# Substitutions in a nanobody against a DC-UbP/UBTD2 domain protein

The target is a DC-UbP/UBTD2 N-terminal domain-containing protein from Mesangiospermae.

Target sequence: MGCIGSSQARNEGGAKRKKIMKPKPWAHTEPITRAQLTNMREEFWDTSPHYGGQREIWEALRAAAEADLKLAQTIVDSAGVIVQNRDLTLCWDERGARYELPRYVLSEPTNLIREEGQ

Starting nanobody (VHH), numbered sequentially along the chain: QVQLVESGGGLVQAGGSLRLSCAASGRIFGNRPMGWYRQAPGKQRELVAAISGSGRTKYGDFVKGRFTISRGNAKNTVYLQMNSLSVEDTAVYYCAAISPDAGIYFSSNPANVAYWGQGTQVTVSS

Backbone model:
Amino acid sequence: MGCIGSSQARNEGGAKRKKIMKPKPWAHTEPITRAQLTNMREEFWDTSPHYGGQREIWEALRAAAEADLKLAQTIVDSAGVIVQNRDLTLCWDERGARYELPRYVLSEPTNLIREEGQ
Amino acid sequence: QVQLVESGGGLVQAGGSLRLSCAASGRIFGNRPMGWYRQAPGKQRELVAAISGSGRTKYGDFVKGRFTISRGNAKNTVYLQMNSLSVEDTAVYYCAAISPDAGIYFSSNPANVAYWGQGTQVTVSS
């Protein structure tokens, strides 16, 4: 009887992919404005592919960073991203290229300055 | 593991020049800001210069145009050209890989450094 999940072969299928998690709340070392955050994010995504890795993987990581958790999981799985840190701060591709994401592209810091002029 | 290896330090007369080099081994570079910091006896470690992945630079106020940070062609080497040296520049100089979270804009705080080199002594004689 091949009932539910008792086969040894089924235990291997899930061990190689990490389930990603919501980033934990974090504070930047200094308060930053939304304009600064936006500029930092654009600079990061524009520059990173020039330092290595595959453009397709970089595009997938940007999409995942901007998506909710369920969609982000689907994106990284389908793109073949190898997740080392579950919050996506460190990932790899199948060729061994390294993808390091700063927390500011993954979430807003708790000390984001919200005010125009204050 | 990540290793930063400095070279180019030594003894130089006041008014002279030195060029420091830092080579990263392991998987350190990418779009990560890099920097040079220094520590004189009895003082706190302070930013000398930082450079971002896009080539933006930031300098400590004491530099006053005398030093120039740059990245090598392969982008895994960082240089510090130091001109018009004075006795006050005597210190141990450290190559640093700055935390991605800080970026170059917050490099003045040494707590934002993720990896330090071993340091190279620069001694300026009068």

The structures and outcomes here are computed rather than measured, so read every effect on binding as a prediction.

## Step 1: Gly53Pro

Gly53Pro is predicted to weaken affinity for the target sharply. In the starting design, the backbone of Gly53 in CDR2 hydrogen bonds to target Tyr51, whereas the proline variant cannot be placed reliably on the target. Proline has no amide hydrogen and restricts the backbone, so it may prevent the turn that glycine allows. The starting design remains the current lead.

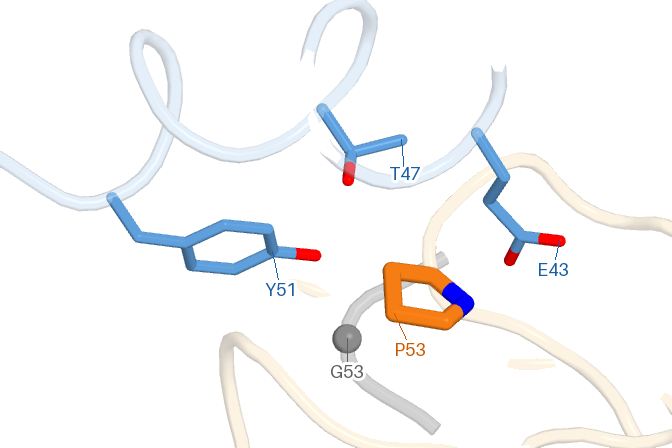
Gly53Pro, with the old residue in gray, the new one in orange, and target Glu43, Thr47 and Tyr51 in blue. Each close-up shows one of several predicted models, with close polar atoms joined by dashes; the text goes by what most predictions agree on, which may be fewer bonds.

## Step 2: Tyr105Trp

Following Tyr105Trp, predicted binding is enhanced. Tyr105 in CDR3 rests against target Met40, while tryptophan reaches both Met40 and Glu43. Binder Phe106 also gains contact with Met40, although binder Ser54 stops packing against Glu43. The larger ring plausibly covers more of this helical surface. Trp105 is carried forward.

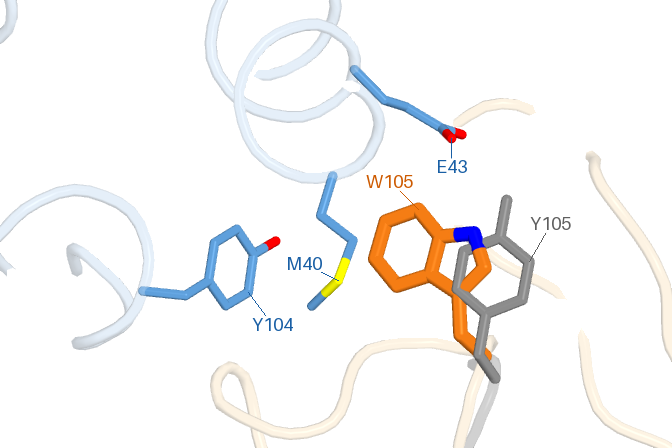
Tyr105Trp beside target Met40, Glu43 and Tyr104.

## Step 3: Phe29Glu

The complex bearing Phe29Glu is likely much looser than with the current lead. Phe29 in CDR1 has no consistent target contact, but glutamate lands against target Glu100, bringing two negative charges together. Binder Asn31 also loses its packing with target Thr47. Repulsion is a reasonable explanation, perhaps alongside a loss of hydrophobic support within the loop. Phe29 stays.

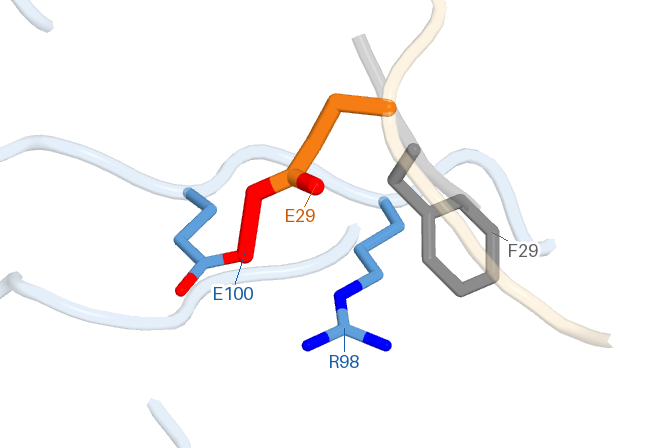
Phe29Glu with target Arg98 and Glu100.

## Step 4: Gly53Pro

Gly53Pro, now made alongside Trp105, is likely a major setback. Glycine again offers a backbone hydrogen bond to target Tyr51, and the proline variant again has no dependable binding arrangement. The gain in CDR3 apparently cannot compensate for disturbing CDR2, so glycine is kept.

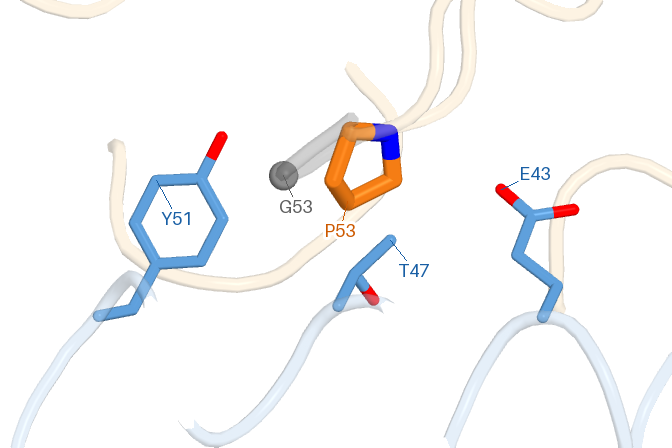
Gly53Pro near target Glu43, Thr47 and Tyr51.

## Step 5: Asn109Leu

It seems that Asn109Leu, placed in the current lead, is strongly unfavorable to predicted binding. Asn109 in CDR3 only grazes target Thr29, while leucine settles against target Glu30. A nonpolar side chain may shield that carboxylate from water without offering a hydrogen bond in return, which would make the added contact costly. Asn109 is retained.

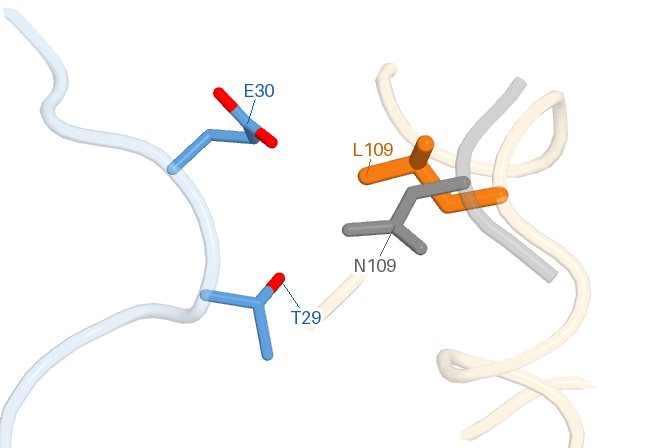
Asn109Leu beside target Thr29 and Glu30.

## Step 6: Phe29Leu

Phe29Leu is expected to leave affinity about as it is. Neither side chain holds a lasting contact with the target, though binder Ser54 regains its packing against target Glu43. Together with the glutamate result, this suggests that position 29 can do without an aromatic ring if it stays hydrophobic. The current lead keeps phenylalanine.

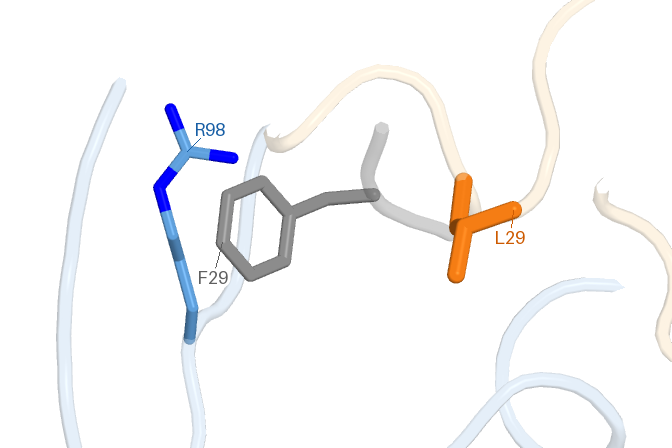
Phe29Leu with target Arg98.

## Step 7: Arg32Tyr

Following Arg32Tyr, computed binding is reduced. Arg32 in CDR1 forms a salt bridge with target Glu100, and neutral tyrosine finds no stable partner. Elsewhere, binder Ser52 and Ser54 gain hydrogen bonds to target Glu43, while binder Asn31, Asp101 and Phe106 lose packing against target Thr47, Arg103 and Met40, respectively. The lost charge pair and packing probably outweigh the gains, and Arg32 stays.

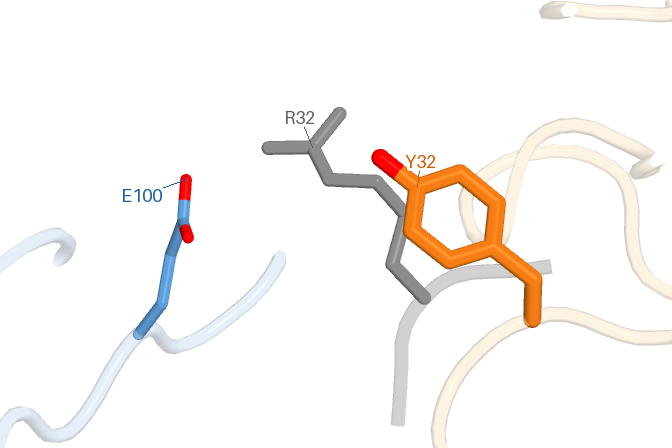
Arg32Tyr near target Glu100.

## Step 8: Pro100Ile

The complex bearing Pro100Ile is likely much tighter than with the current lead. At this CDR3 position, proline and isoleucine both lie against target Glu100 and Pro102. The new contacts appear elsewhere: binder Ser54 packs against target Glu43, and framework Asn73 against target Tyr51. Isoleucine may fit the same patch better, or its freer backbone may let the nanobody seat more closely. Ile100 joins Trp105 in the current lead.

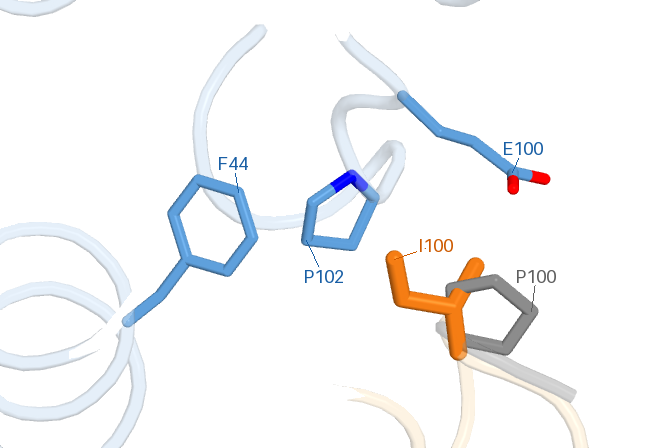
Binder Pro100Ile with target Phe44, Glu100 and Pro102.

## Step 9: Pro110Leu

Pro110Leu is likely an improvement in predicted binding. Neither residue at this CDR3 position makes sustained contact with the target. However, neighboring Asn109 gains a hydrogen bond to target Glu30, while binder Phe106 loses contact with target Met40. The benefit looks indirect, with the removal of proline perhaps letting the loop aim Asn109 at its partner. Leu110 is carried forward.

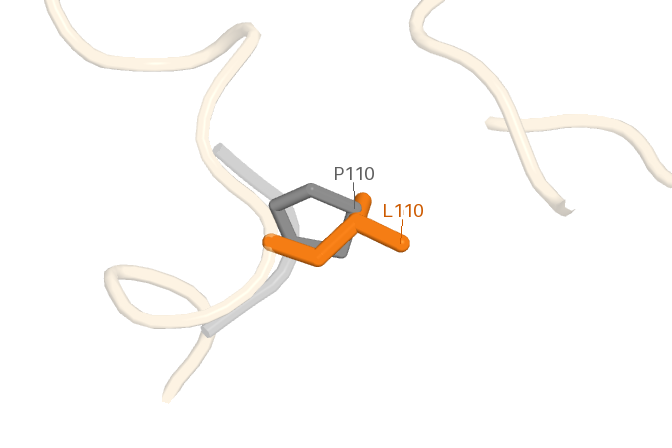
Pro110Leu, with no target residue near enough to be drawn.

## Step 10: Phe106Tyr

It seems that Phe106Tyr is unfavorable to modeled binding. Both rings sit against target His28, Glu30 and Ile32, and the added hydroxyl hydrogen bonds to target Gln36. Binder Arg27 also picks up target Trp92, but framework Asn73 loses its hydrogen bond and packing with target Tyr51. That distant loss, or the cost of pulling a hydroxyl out of water, may exceed the local gain. Phe106 remains.

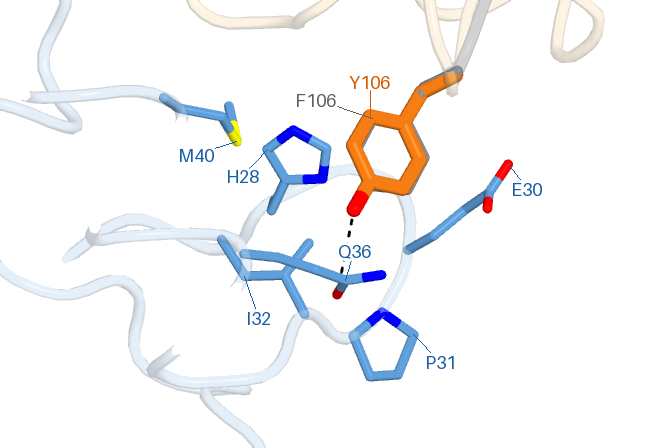
Phe106Tyr among target His28, Glu30, Pro31, Ile32, Gln36 and Met40.

## Step 11: Ala111Thr

Ala111Thr is predicted to leave affinity essentially unchanged. Alanine and threonine each just brush target Thr29, so the extra bulk and hydroxyl find no new partner. This CDR3 position appears to lie at the rim of the interface, and the current lead keeps alanine.

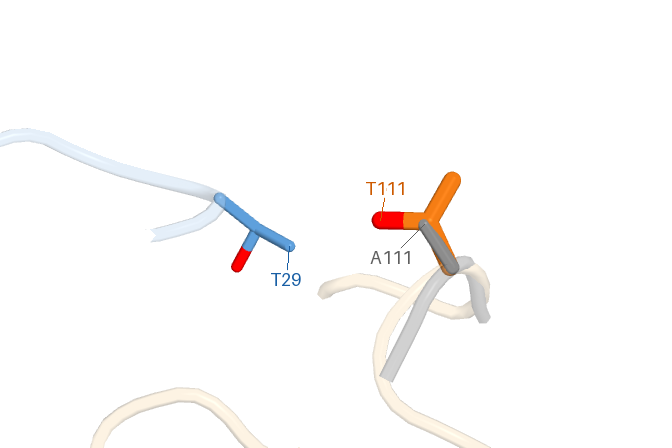
Ala111Thr beside target Thr29.

## Step 12: Arg56Tyr

Following Arg56Tyr, predicted binding is greatly reduced. Arg56 in CDR2 forms a salt bridge with target Glu43 in the starting design, but has only marginal contact with it in the current lead. Tyrosine packs directly against that glutamate. Since electrostatic attraction acts beyond close contact, the positive charge may be worth more here than a snug neutral ring. Arg56 stays.

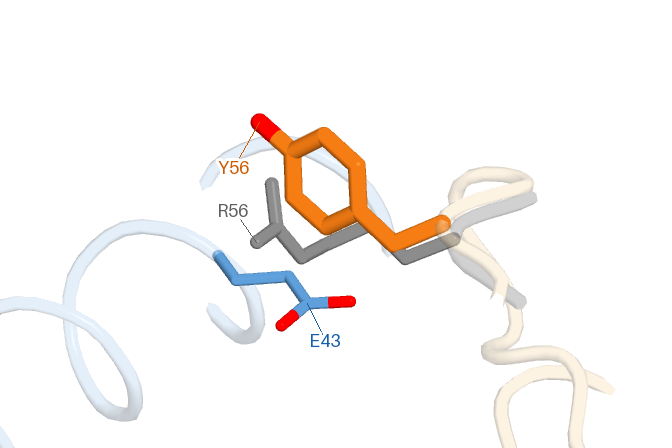
Arg56Tyr next to target Glu43.

## Step 13: Gly103Val

The complex bearing Gly103Val is likely looser than with the current lead. Gly103 in CDR3 skims target His28 and Met40. Valine makes firmer contact with Met40, but binder Ser52 loses its hydrogen bond to target Glu43. Although valine suits methionine chemically, its branched side chain may strain the loop or shift the binder. Glycine is retained.

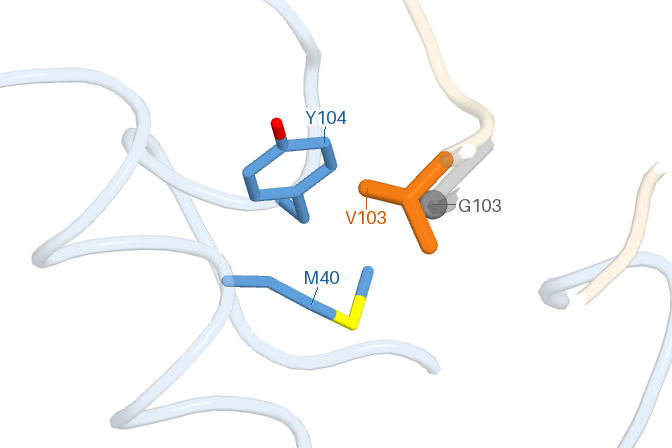
Gly103Val with target Met40 and Tyr104.

## Step 14: Ile100Ser

Ile100Ser is likely a large setback. Isoleucine packs against target Glu100 and Pro102, whereas serine scarcely reaches target Pro102 and Tyr104. Framework Asn73 also gives up its hydrogen bond and packing with target Tyr51, which binder Lys75 contacts instead. A small polar side chain probably leaves the patch around Pro102 underfilled, and Ile100 stays.

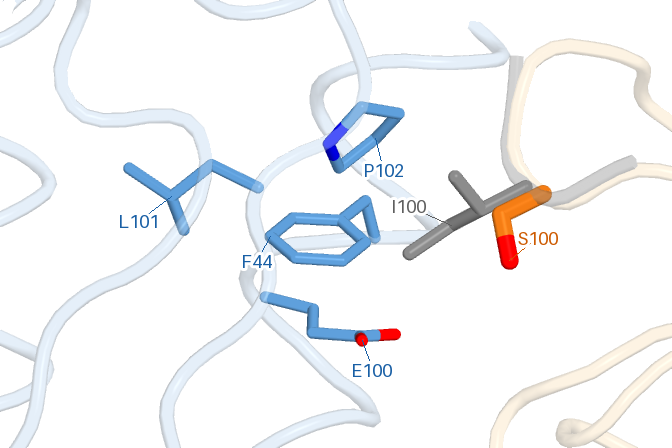
Binder Ile100Ser with target Phe44, Glu100, Leu101 and Pro102.

## Step 15: Ile100Trp

It seems that Ile100Trp, placed in the current lead, is highly unfavorable to predicted binding. Tryptophan keeps the contact with target Pro102 but trades target Glu100 for Phe44. Hydrophobicity alone appears insufficient, as a broad, rigid ring may fit poorly in a space that suits a compact aliphatic group. The substitution is not kept.

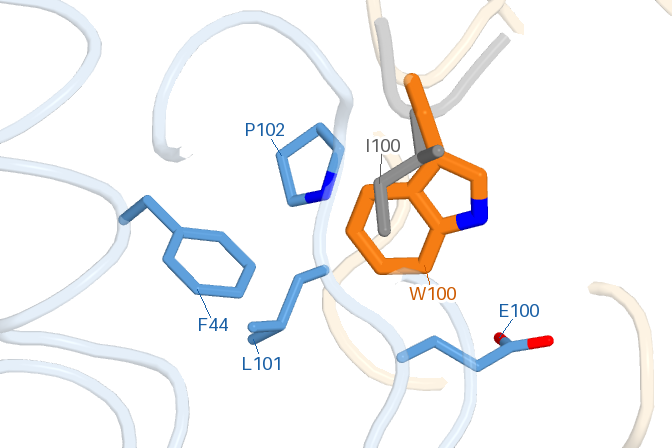
Binder Ile100Trp beside target Phe44, Glu100, Leu101 and Pro102.

## Step 16: Asp101Ile

Asp101Ile is expected to weaken affinity severely. Asp101 in CDR3 forms a salt bridge with target Arg103, packs against it and hydrogen bonds to its backbone, while its own backbone bonds to target His28. The isoleucine variant yields no trustworthy bound structure. Removing the carboxylate probably dismantles a central polar anchor, and Asp101 is retained.

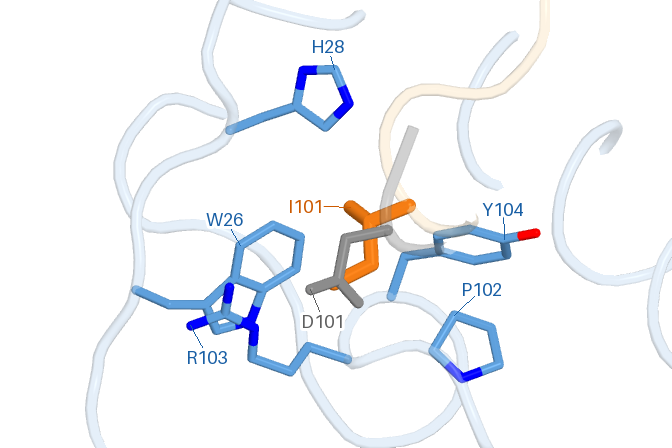
Asp101Ile laid onto the current lead's pose, with target Trp26, His28, Pro102, Arg103 and Tyr104.

## Step 17: Ile100Pro

Following Ile100Pro, computed binding is sharply reduced. The original proline, now in a design carrying Leu110, only glances off target Pro102 and Tyr104, where isoleucine packs against target Glu100 and Pro102. Binder Asn73 again loses its hold on target Tyr51. This reversal supports the inference from step 8 that isoleucine helps seat the wider interface. Ile100 stays.

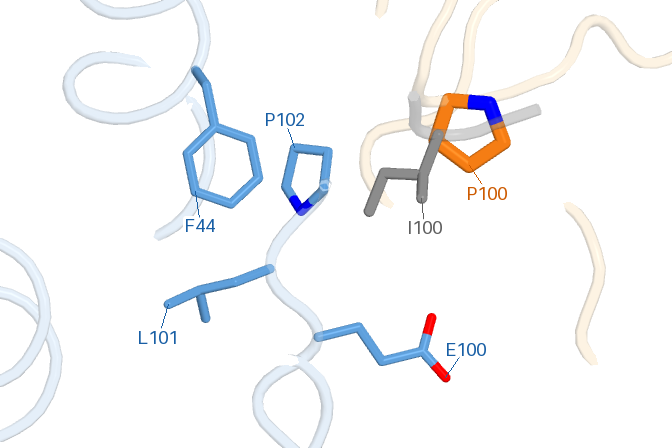
Binder Ile100Pro near target Phe44, Glu100, Leu101 and Pro102.

## What the predictions favor for this target

The best design combines Tyr105Trp, Pro100Ile and Pro110Leu, all in CDR3. It is predicted to bind far better than the starting nanobody, and its interface is modeled with confidence.

Final sequence: QVQLVESGGGLVQAGGSLRLSCAASGRIFGNRPMGWYRQAPGKQRELVAAISGSGRTKYGDFVKGRFTISRGNAKNTVYLQMNSLSVEDTAVYYCAAISIDAGIWFSSNLANVAYWGQGTQVTVSS

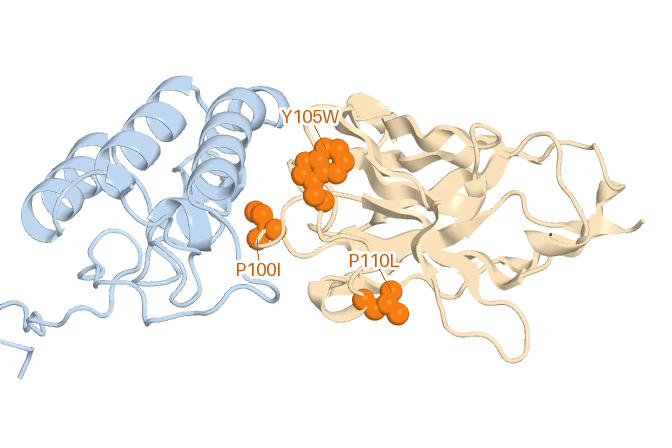
The final complex, with the target in pale blue, the binder in pale orange and the side chains that differ from the start as orange spheres.

In CDR3, the predictions favor a medium-sized branched hydrophobe, Ile100, against target Glu100 and Pro102, an acidic Asp101 paired with target Arg103, and the plain aromatic ring of Phe106 against target His28, Glu30 and Ile32. Polar Asn109 and Asn112 hydrogen bond to target Glu30 and Thr29, respectively, though Asn112 is never varied. Trp105 and Leu110 are favored when introduced, but neither has a firm target contact in the final model, so they may help by shaping the loop.

Outside CDR3, target Tyr51 is held by binder Asn31, Asn73 and the Gly53 backbone, while binder Ser52 and Ser54 hydrogen bond to target Glu43. Of these, only Gly53 is tested. The predictions also prefer arginine to tyrosine at binder positions 32 and 56, near the target's glutamates, even though neither retains a salt bridge in the final model.

On the binder, the predictions argue against proline at 53, negative charge at 29, aliphatic replacements at 101 or 109, added bulk at 103, a ring hydroxyl at 106, and a small polar residue, a large aromatic or proline at 100.